Side-chain replacements in a nanobody against a PemK/MazF family toxin

The target is a type II toxin-antitoxin system PemK/MazF family toxin from a Marinimicrobia bacterium.

Target sequence: MNCNRWDVVLVKYPFTDPHTIKKRPALVLSTHSIGNNGYAIIMMITTSKATGRNYGDYQLKNWKEAGLLKPSTVKMRFATVNTDIIIKKIGQLQRKDISFLKDIITSFIAH

Starting nanobody, numbered sequentially along the chain: QVQLQESGGGLVQAGGSLRLSCAASGNPFLLRIMGWYRQAPGKEREFVAAIPSEGITRYADSVKGRFTISRDNAKNTVYLQMNSLKPEDTAVYYCASGLGRYWGQGTQVTVSS

Co-folded model of the target and the binder:
């Protein structure tokens, strides 16, 4: 699966269950290759009705334009995954959300 | 860590204008996204406006079209231009960084009818 930074994708979940039929949205931050294997660094996306506001949570302004069906929040939950668990691209973040999220990620890591 | 110092608050008649300033210093990675929040007596602090290091600013619906956030990166200063002020805008205004983790001491804005 080819994907690009800021793509919104569906991923198999949990990542450690090769037989899972569960799917979750995630945000692609970067991709890289090691040998013939593709990897992506992703961030988990939840609905904004999910409980608990954690430091760094970012409510997407343009969630519909990004391909999501409900108001959604990008969590500061990072993972490196093999791209074979990425099922499909469903959209891409919009410019306003990208601008804020870049600075939020930076502040979260510097915290 | 960061240091934030607000200024420019005061008493103003409804319909008037004020410009708040926030002088900022400290860890530059914590100063990339900056914002303003406000707190009226007996209420929780609420979001007013935010500005990323580059890109489009964001506003609370209650202030859109009346307030403008801007920044001068050379001076490490963030501004809030407040126009068409209403009594409902009366609050202590706080400059914030680090996703709201670091706050200044606040500046009082009072809008009289």
């Amino acid at each position: 699966m080819n994907c690009n930074r800021w793509d919104v994708v569906l991923v198999k979940y949990p990542f450690t269950d090769p037989h899972t039929i569960k799917k979750r949205p995630a945000l692609v931050l970067s991709t890289h290759s090691i040998g013939n294997n593709g990897y992506a660094i992703i961030m988990m996306i939840t609905t904004s009705k999910a409980t608990g506001r954690n430091y760094g949570d970012y409510q997407l302004k343009n969630w519909k334009e990004a391909g999501l069906l409900k108001p959604s929040t990008v969590k500061m939950r990072f993972a490196t995954v093999n791209t074979d668990i990425i099922i499909k691209k469903i959209g891409q973040l919009q410019r306003k959300d990208i601008s804020f999220l870049k600075d939020i990620i930076t502040s979260f890591i510097a915290h | 860590q960061v240091q934030l110092q607000e200024s420019g608050g005061g008493l103003v008649q409804a319909g008037g204008s004020l410009r708040l300033s926030c002088a900022a210093s400290g860890n530059p990675f914590l100063l990339r996204i900056m914002g303003w929040y406000r707190q009226a007596p007996g209420k929780e602090r609420e979001f007013v406006a935010a500005i990323p290091s580059e890109g489009i600013t964001r506003y609370a619906d209650s202030v859109k079209g009346r307030f403008t956030i801007s920044r001068d990166n050379a001076k490490n200063t963030v501004y809030l231009q407040m126009n068409s002020l209403k009594p409902e805008d009366t609050a202590v205004y706080y400059c914030a960084s680090g996703l709201g983790r670091y706050w200044g001491q606040g500046t009082q804005v009072t809008v009289s009818s």

All structures and binding changes described here are computed predictions, not experimental observations.

The first variant is p.Arg58Lys in the binder's CDR2, where arginine rests against target Lys96 and Phe100. With lysine, predicted binding comes out weaker than for the starting design, which remains the incumbent, the best design so far. The model cannot place the variant reliably. Since the charge is kept, arginine's reach or flat guanidinium group probably matters.

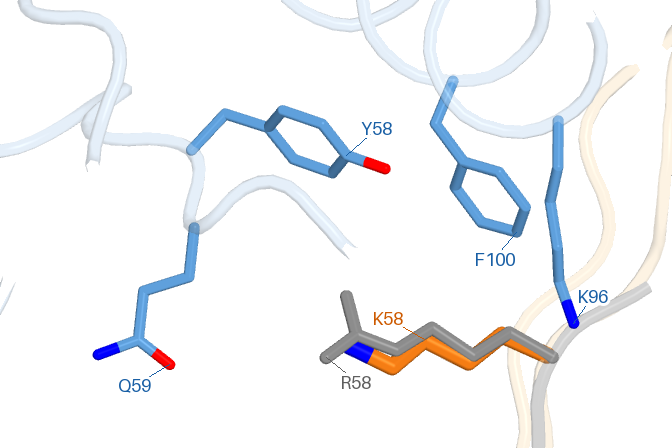
Replacement p.Arg58Lys on the incumbent's pose, with the old side chain gray, the new one orange, and target Tyr58, Gln59, Lys96 and Phe100 blue. Here and below, any dashes link polar atoms that lie close in one sampled model; a bond that most other predictions lack is treated as absent in the text.

In p.Ser53Tyr, the original CDR2 serine hydrogen-bonds to target Asp103 through both backbone and side chain. The replacement neither helps nor hurts computed binding and is not kept. Only the backbone bond survives, suggesting that the serine hydroxyl is dispensable.

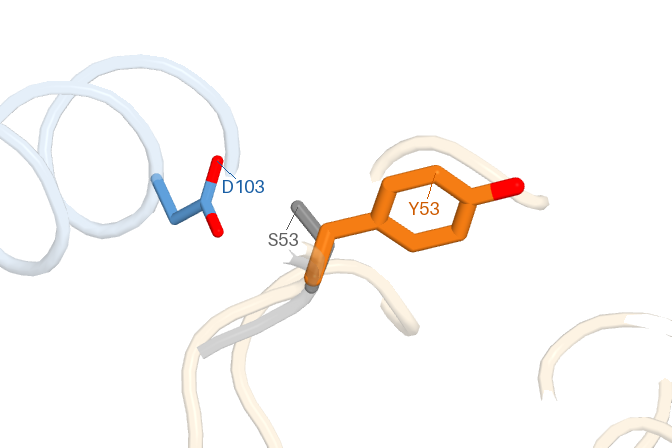
Replacement p.Ser53Tyr beside target Asp103.

Variant p.Asn27Val changes a CDR1 asparagine that grazes target Ala110. By prediction, it may well bind less tightly than the incumbent. No dependable pose emerges, and so faint an original contact does not explain the loss.

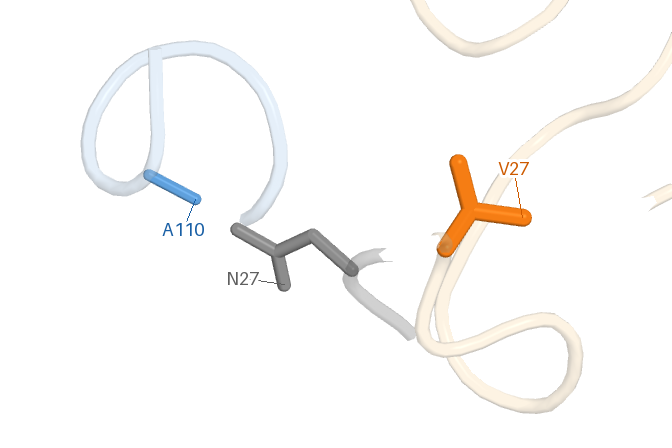
Replacement p.Asn27Val on the incumbent's pose, near target Ala110.

Variant p.Ala50Arg replaces a small CDR2 residue lying against target Phe100. Carrying it, the binder is impaired in modelled binding. Its placement is uncertain, but a long, charged side chain plausibly suits this aromatic contact poorly.

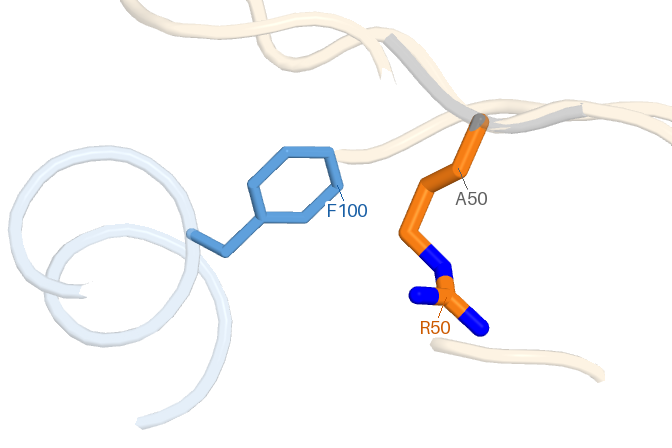
Replacement p.Ala50Arg on the incumbent's pose, beside target Phe100.

In p.Thr57Ile, the CDR2 threonine only brushes target Lys96 and Phe100. With isoleucine, predicted binding comes out weaker than for the incumbent. There is no trustworthy structure, and the contacts leave the cause open.

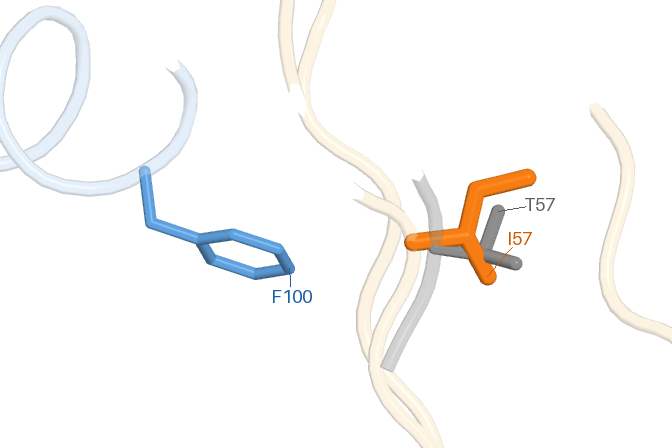
Replacement p.Thr57Ile on the incumbent's pose, near target Phe100.

Variant p.Asn27Arg returns to the asparagine near target Ala110. The replacement hurts computed binding and leaves the pose unsettled. Since a branched hydrophobe and a long cation both do worse, asparagine may help to shape CDR1.

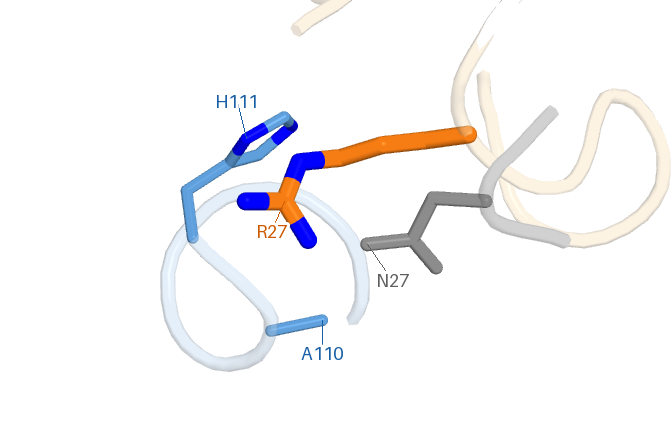
Replacement p.Asn27Arg near target Ala110 and His111.

Variant p.Pro52Arg replaces the CDR2 proline that sits against target Ser99 and Phe100. It is expected to bind less tightly than the incumbent. The model finds no convincing arrangement, perhaps because arginine is too large so close to the target's helix.

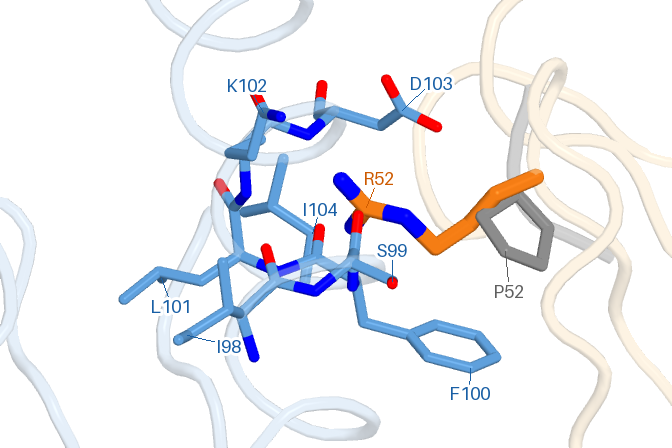
Replacement p.Pro52Arg on the incumbent's pose, along target Ile98 to Ile104.

In p.Ile33Val, the CDR1 isoleucine contacts target Phe100 and Asp103. Carrying valine, the binder is essentially unchanged in predicted binding, so the incumbent stays. Valine keeps both contacts, and binder Leu30 gains one with target Ser107. The extra carbon of isoleucine seems unnecessary.

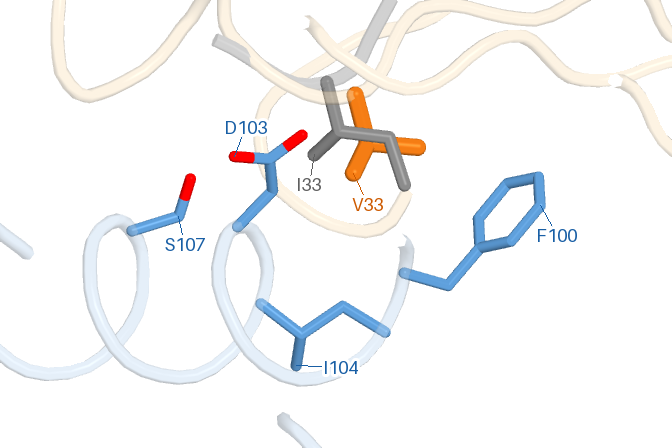
Replacement p.Ile33Val among target Phe100, Asp103, Ile104 and Ser107.

Variant p.Arg101Tyr alters CDR3, where arginine lies against target Tyr55 and His111 and hydrogen-bonds to the histidine. With tyrosine, modelled binding comes out weaker than for the incumbent. The pose is unreliable, though a rigid ring may be unable to reproduce arginine's flexible reach.

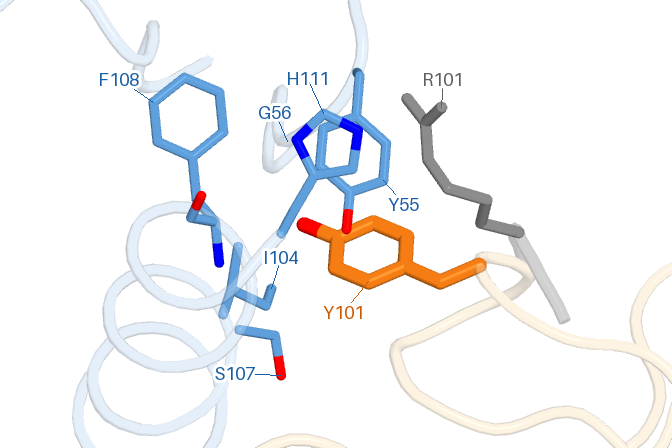
Replacement p.Arg101Tyr on the incumbent's pose, near target Tyr55, Ser107 and His111.

Variant p.Ile33Thr again changes the isoleucine facing target Phe100 and Asp103. It hurts predicted binding and yields no secure pose. Threonine is shaped much like the tolerated valine, so its polar hydroxyl is the likely problem.

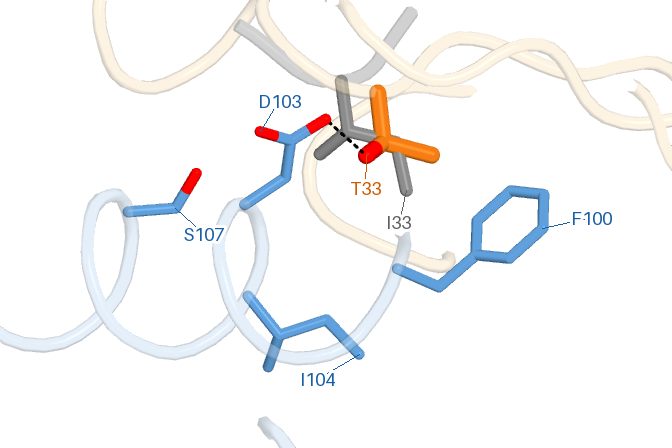
Replacement p.Ile33Thr among target Phe100, Asp103, Ile104 and Ser107.

In p.Leu99Arg, the CDR3 leucine nestles against target Tyr55, Ile104 and Ser107. According to the model, the variant may well bind less tightly than the incumbent. Its geometry is unresolved, but burying a charge in this largely nonpolar patch is probably costly.

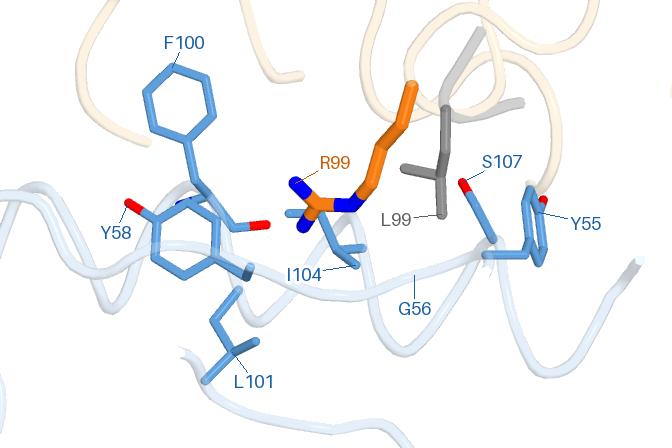
Replacement p.Leu99Arg on the incumbent's pose, near target Tyr55, Phe100, Ile104 and Ser107.

Variant p.Gly55Asn adds a side chain to a CDR2 glycine that just reaches target Ser99. Carrying it, the binder is impaired in computed binding and cannot be positioned with confidence. The loop may need backbone angles that glycine adopts most easily.

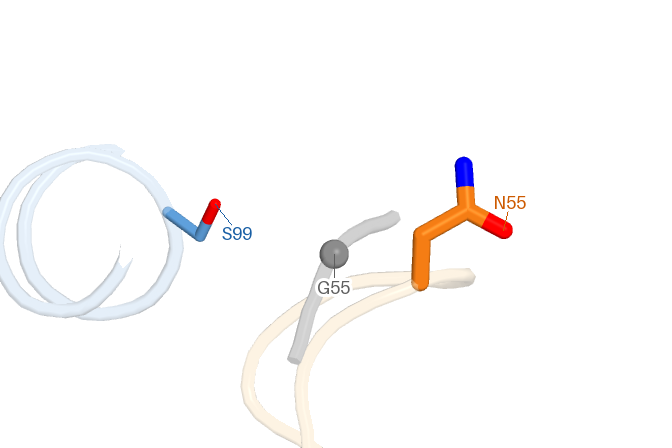
Replacement p.Gly55Asn on the incumbent's pose, near target Ser99.

The next variant combines p.Phe29Leu and p.Ile56Asp. In CDR1, Phe29 contacts target Thr106 and Ala110, and its backbone hydrogen-bonds to target Ser107. In CDR2, Ile56 leans on target Arg95 and Lys96. With both replacements, predicted binding comes out stronger, and this variant becomes the incumbent. Leucine preserves the phenylalanine's contacts, while aspartate stays against target Lys96. An acid plausibly suits that basic patch, but neither replacement is tested alone, so the credit cannot be divided.

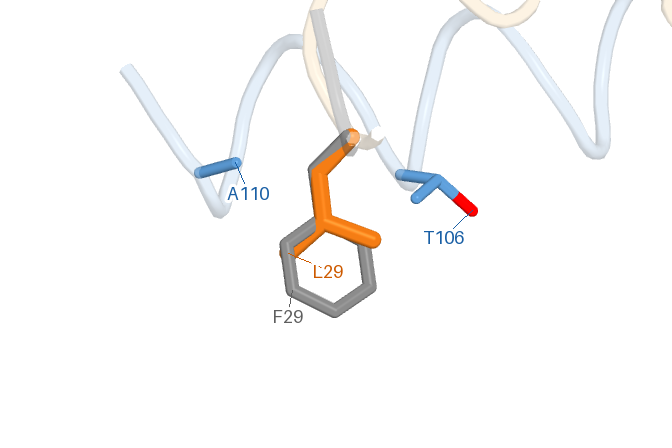
Replacement p.Phe29Leu beside target Thr106 and Ala110.

On this background, p.Ile33Val is tried again, with the isoleucine now touching target Ile104 as well as Phe100 and Asp103. The replacement helps computed binding and is carried forward. Valine retains only the latter two contacts. The smaller side chain may fit better in a subtly shifted interface, a reminder that a replacement's effect can depend on the rest of the sequence.

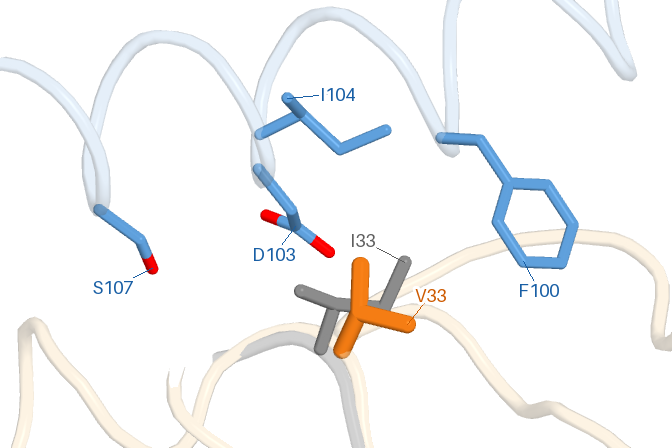
Replacement p.Ile33Val with target Phe100, Asp103, Ile104 and Ser107.

Variant p.Pro52Ser revisits the proline against target Ser99 and Phe100. It is predicted to bind far more tightly than the incumbent, and takes its place. Serine keeps the aromatic contact and hydrogen-bonds to target Ser99. Binder Glu54 trades a backbone hydrogen bond to that same residue for a side-chain one, while binder Asp56 also bonds to it and meets target Phe100. A small polar residue apparently lets CDR2 organize a hydrogen-bond network here.

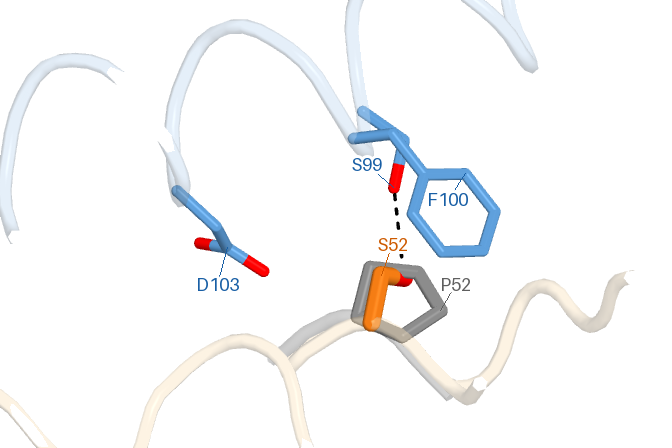
Replacement p.Pro52Ser beside target Ser99, Phe100 and Asp103.

Another variant pairs p.Arg32Asn with p.Gly98Arg. In CDR1, Arg32 contacts target Asp103 and Thr106, forming a salt bridge with the aspartate, while Gly98 in CDR3 skims target Tyr55. Carrying both, the binder is impaired in modelled binding relative to the incumbent. Asn32 hydrogen-bonds to the backbone of target Asp103, and Arg98 to target Tyr55 and Ser107. However, the salt bridge disappears, binder Leu29 lets go of target Thr106 and Ser107, and binder Leu30 also leaves that serine. These losses probably outweigh the new bonds, although either replacement could be responsible.

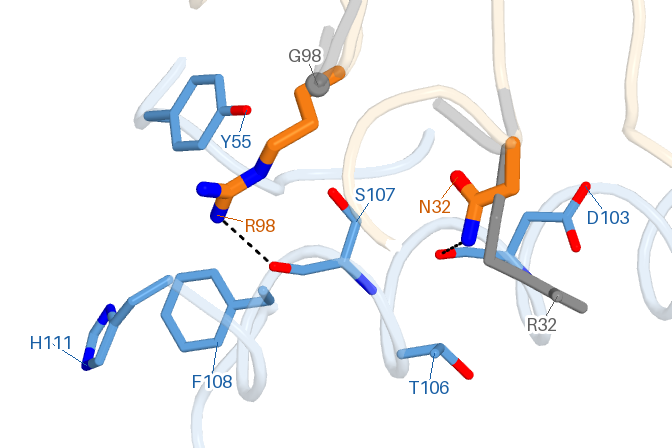
Replacements p.Arg32Asn and p.Gly98Arg near target Tyr55, Asp103, Thr106 and Ser107.

In p.Ser52Phe, the outgoing serine hydrogen-bonds to target Ser99 and touches target Phe100. With phenylalanine, predicted binding comes out far weaker than for the incumbent. The ring reaches target Phe100, Asp103 and Ile104 but cannot make the hydrogen bond. Binder Val33 loses target Phe100, and binder Leu29 and Leu30 lose target Ser107. Bulk seems to displace CDR1, a cost evidently not repaid by a new salt bridge from binder Asp56 to target Lys96 or by binder Leu99 meeting target Ser107.

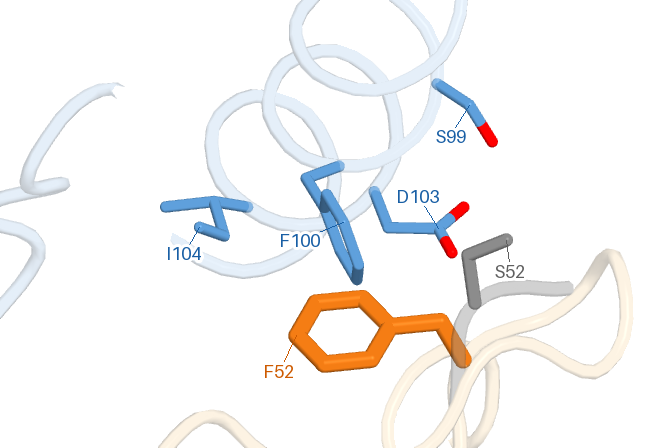
Replacement p.Ser52Phe among target Ser99, Phe100, Asp103 and Ile104.

Variant p.Ala50Phe enlarges an alanine that now has only marginal contact with target Phe100. It neither helps nor hurts computed binding and is not kept. The new ring settles against target Phe100 while binder Asp56 loses that contact, possibly an even exchange. Bulk is tolerated here, so arginine's earlier trouble may have been its charge, though the background differs.

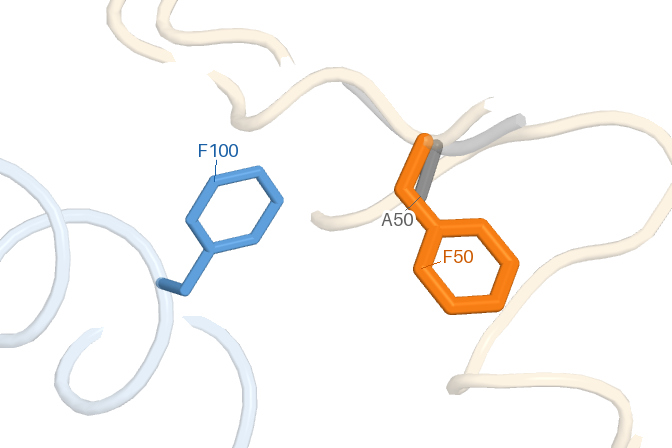
Replacement p.Ala50Phe beside target Phe100.

In p.Leu30Ile, the CDR1 leucine lies across target Ser107, Ala110 and His111. By prediction, the variant may well bind as tightly as the incumbent, which stays. Isoleucine only grazes target Ser107 and His111, and binder Asp56 loses target Phe100, suggesting that these contacts contribute little.

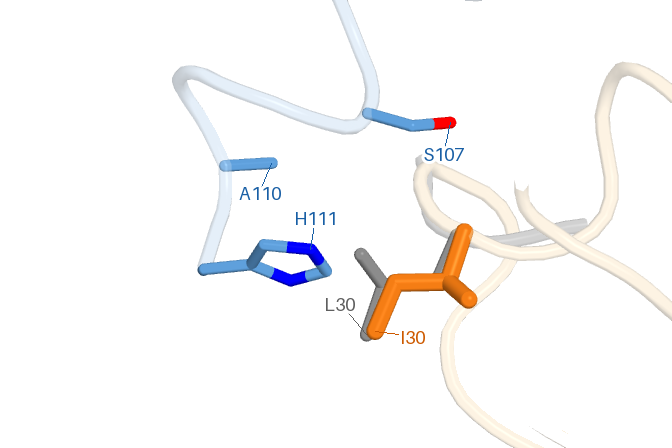
Replacement p.Leu30Ile near target Ser107, Ala110 and His111.

The best design overall carries p.Phe29Leu, p.Ile33Val, p.Pro52Ser and p.Ile56Asp. It has a confidently modelled interface and is predicted to bind far better than the starting nanobody.

Final sequence: QVQLQESGGGLVQAGGSLRLSCAASGNPLLLRVMGWYRQAPGKEREFVAAISSEGDTRYADSVKGRFTISRDNAKNTVYLQMNSLKPEDTAVYYCASGLGRYWGQGTQVTVSS

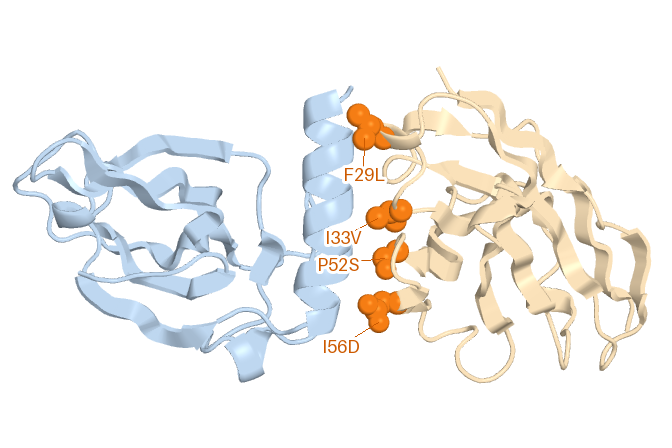
The whole final complex, with the target pale blue, the binder pale orange and the side chains that differ from the start as orange spheres.

The predictions favor a binder that follows the target's helix from Arg95 to Ala110, with nonpolar side chains at the center. Binder position 33 suits valine against target Phe100, and position 99 suits leucine against target Ile104. In CDR2, the clearest gain comes from serine at 52, which joins binder Glu54 and Asp56 in hydrogen-bonding to target Ser99. In the final model, Asp56 also forms a salt bridge with target Arg95, though its benefit is shown only together with binder Leu29.

Around this center, the predictions favor keeping the binder's arginines: Arg32 at target Asp103, Arg58 at target Tyr58, Gln59, Lys61 and Phe100, and Arg101 at target Tyr55 and His111. They disfavor large side chains at binder position 52, polarity at 33, and arginine at 50 or 99. Binder positions 30 and 53 allow some latitude, whereas Asn27, Gly55 and Thr57 do better than every replacement tried, despite scarcely touching the target.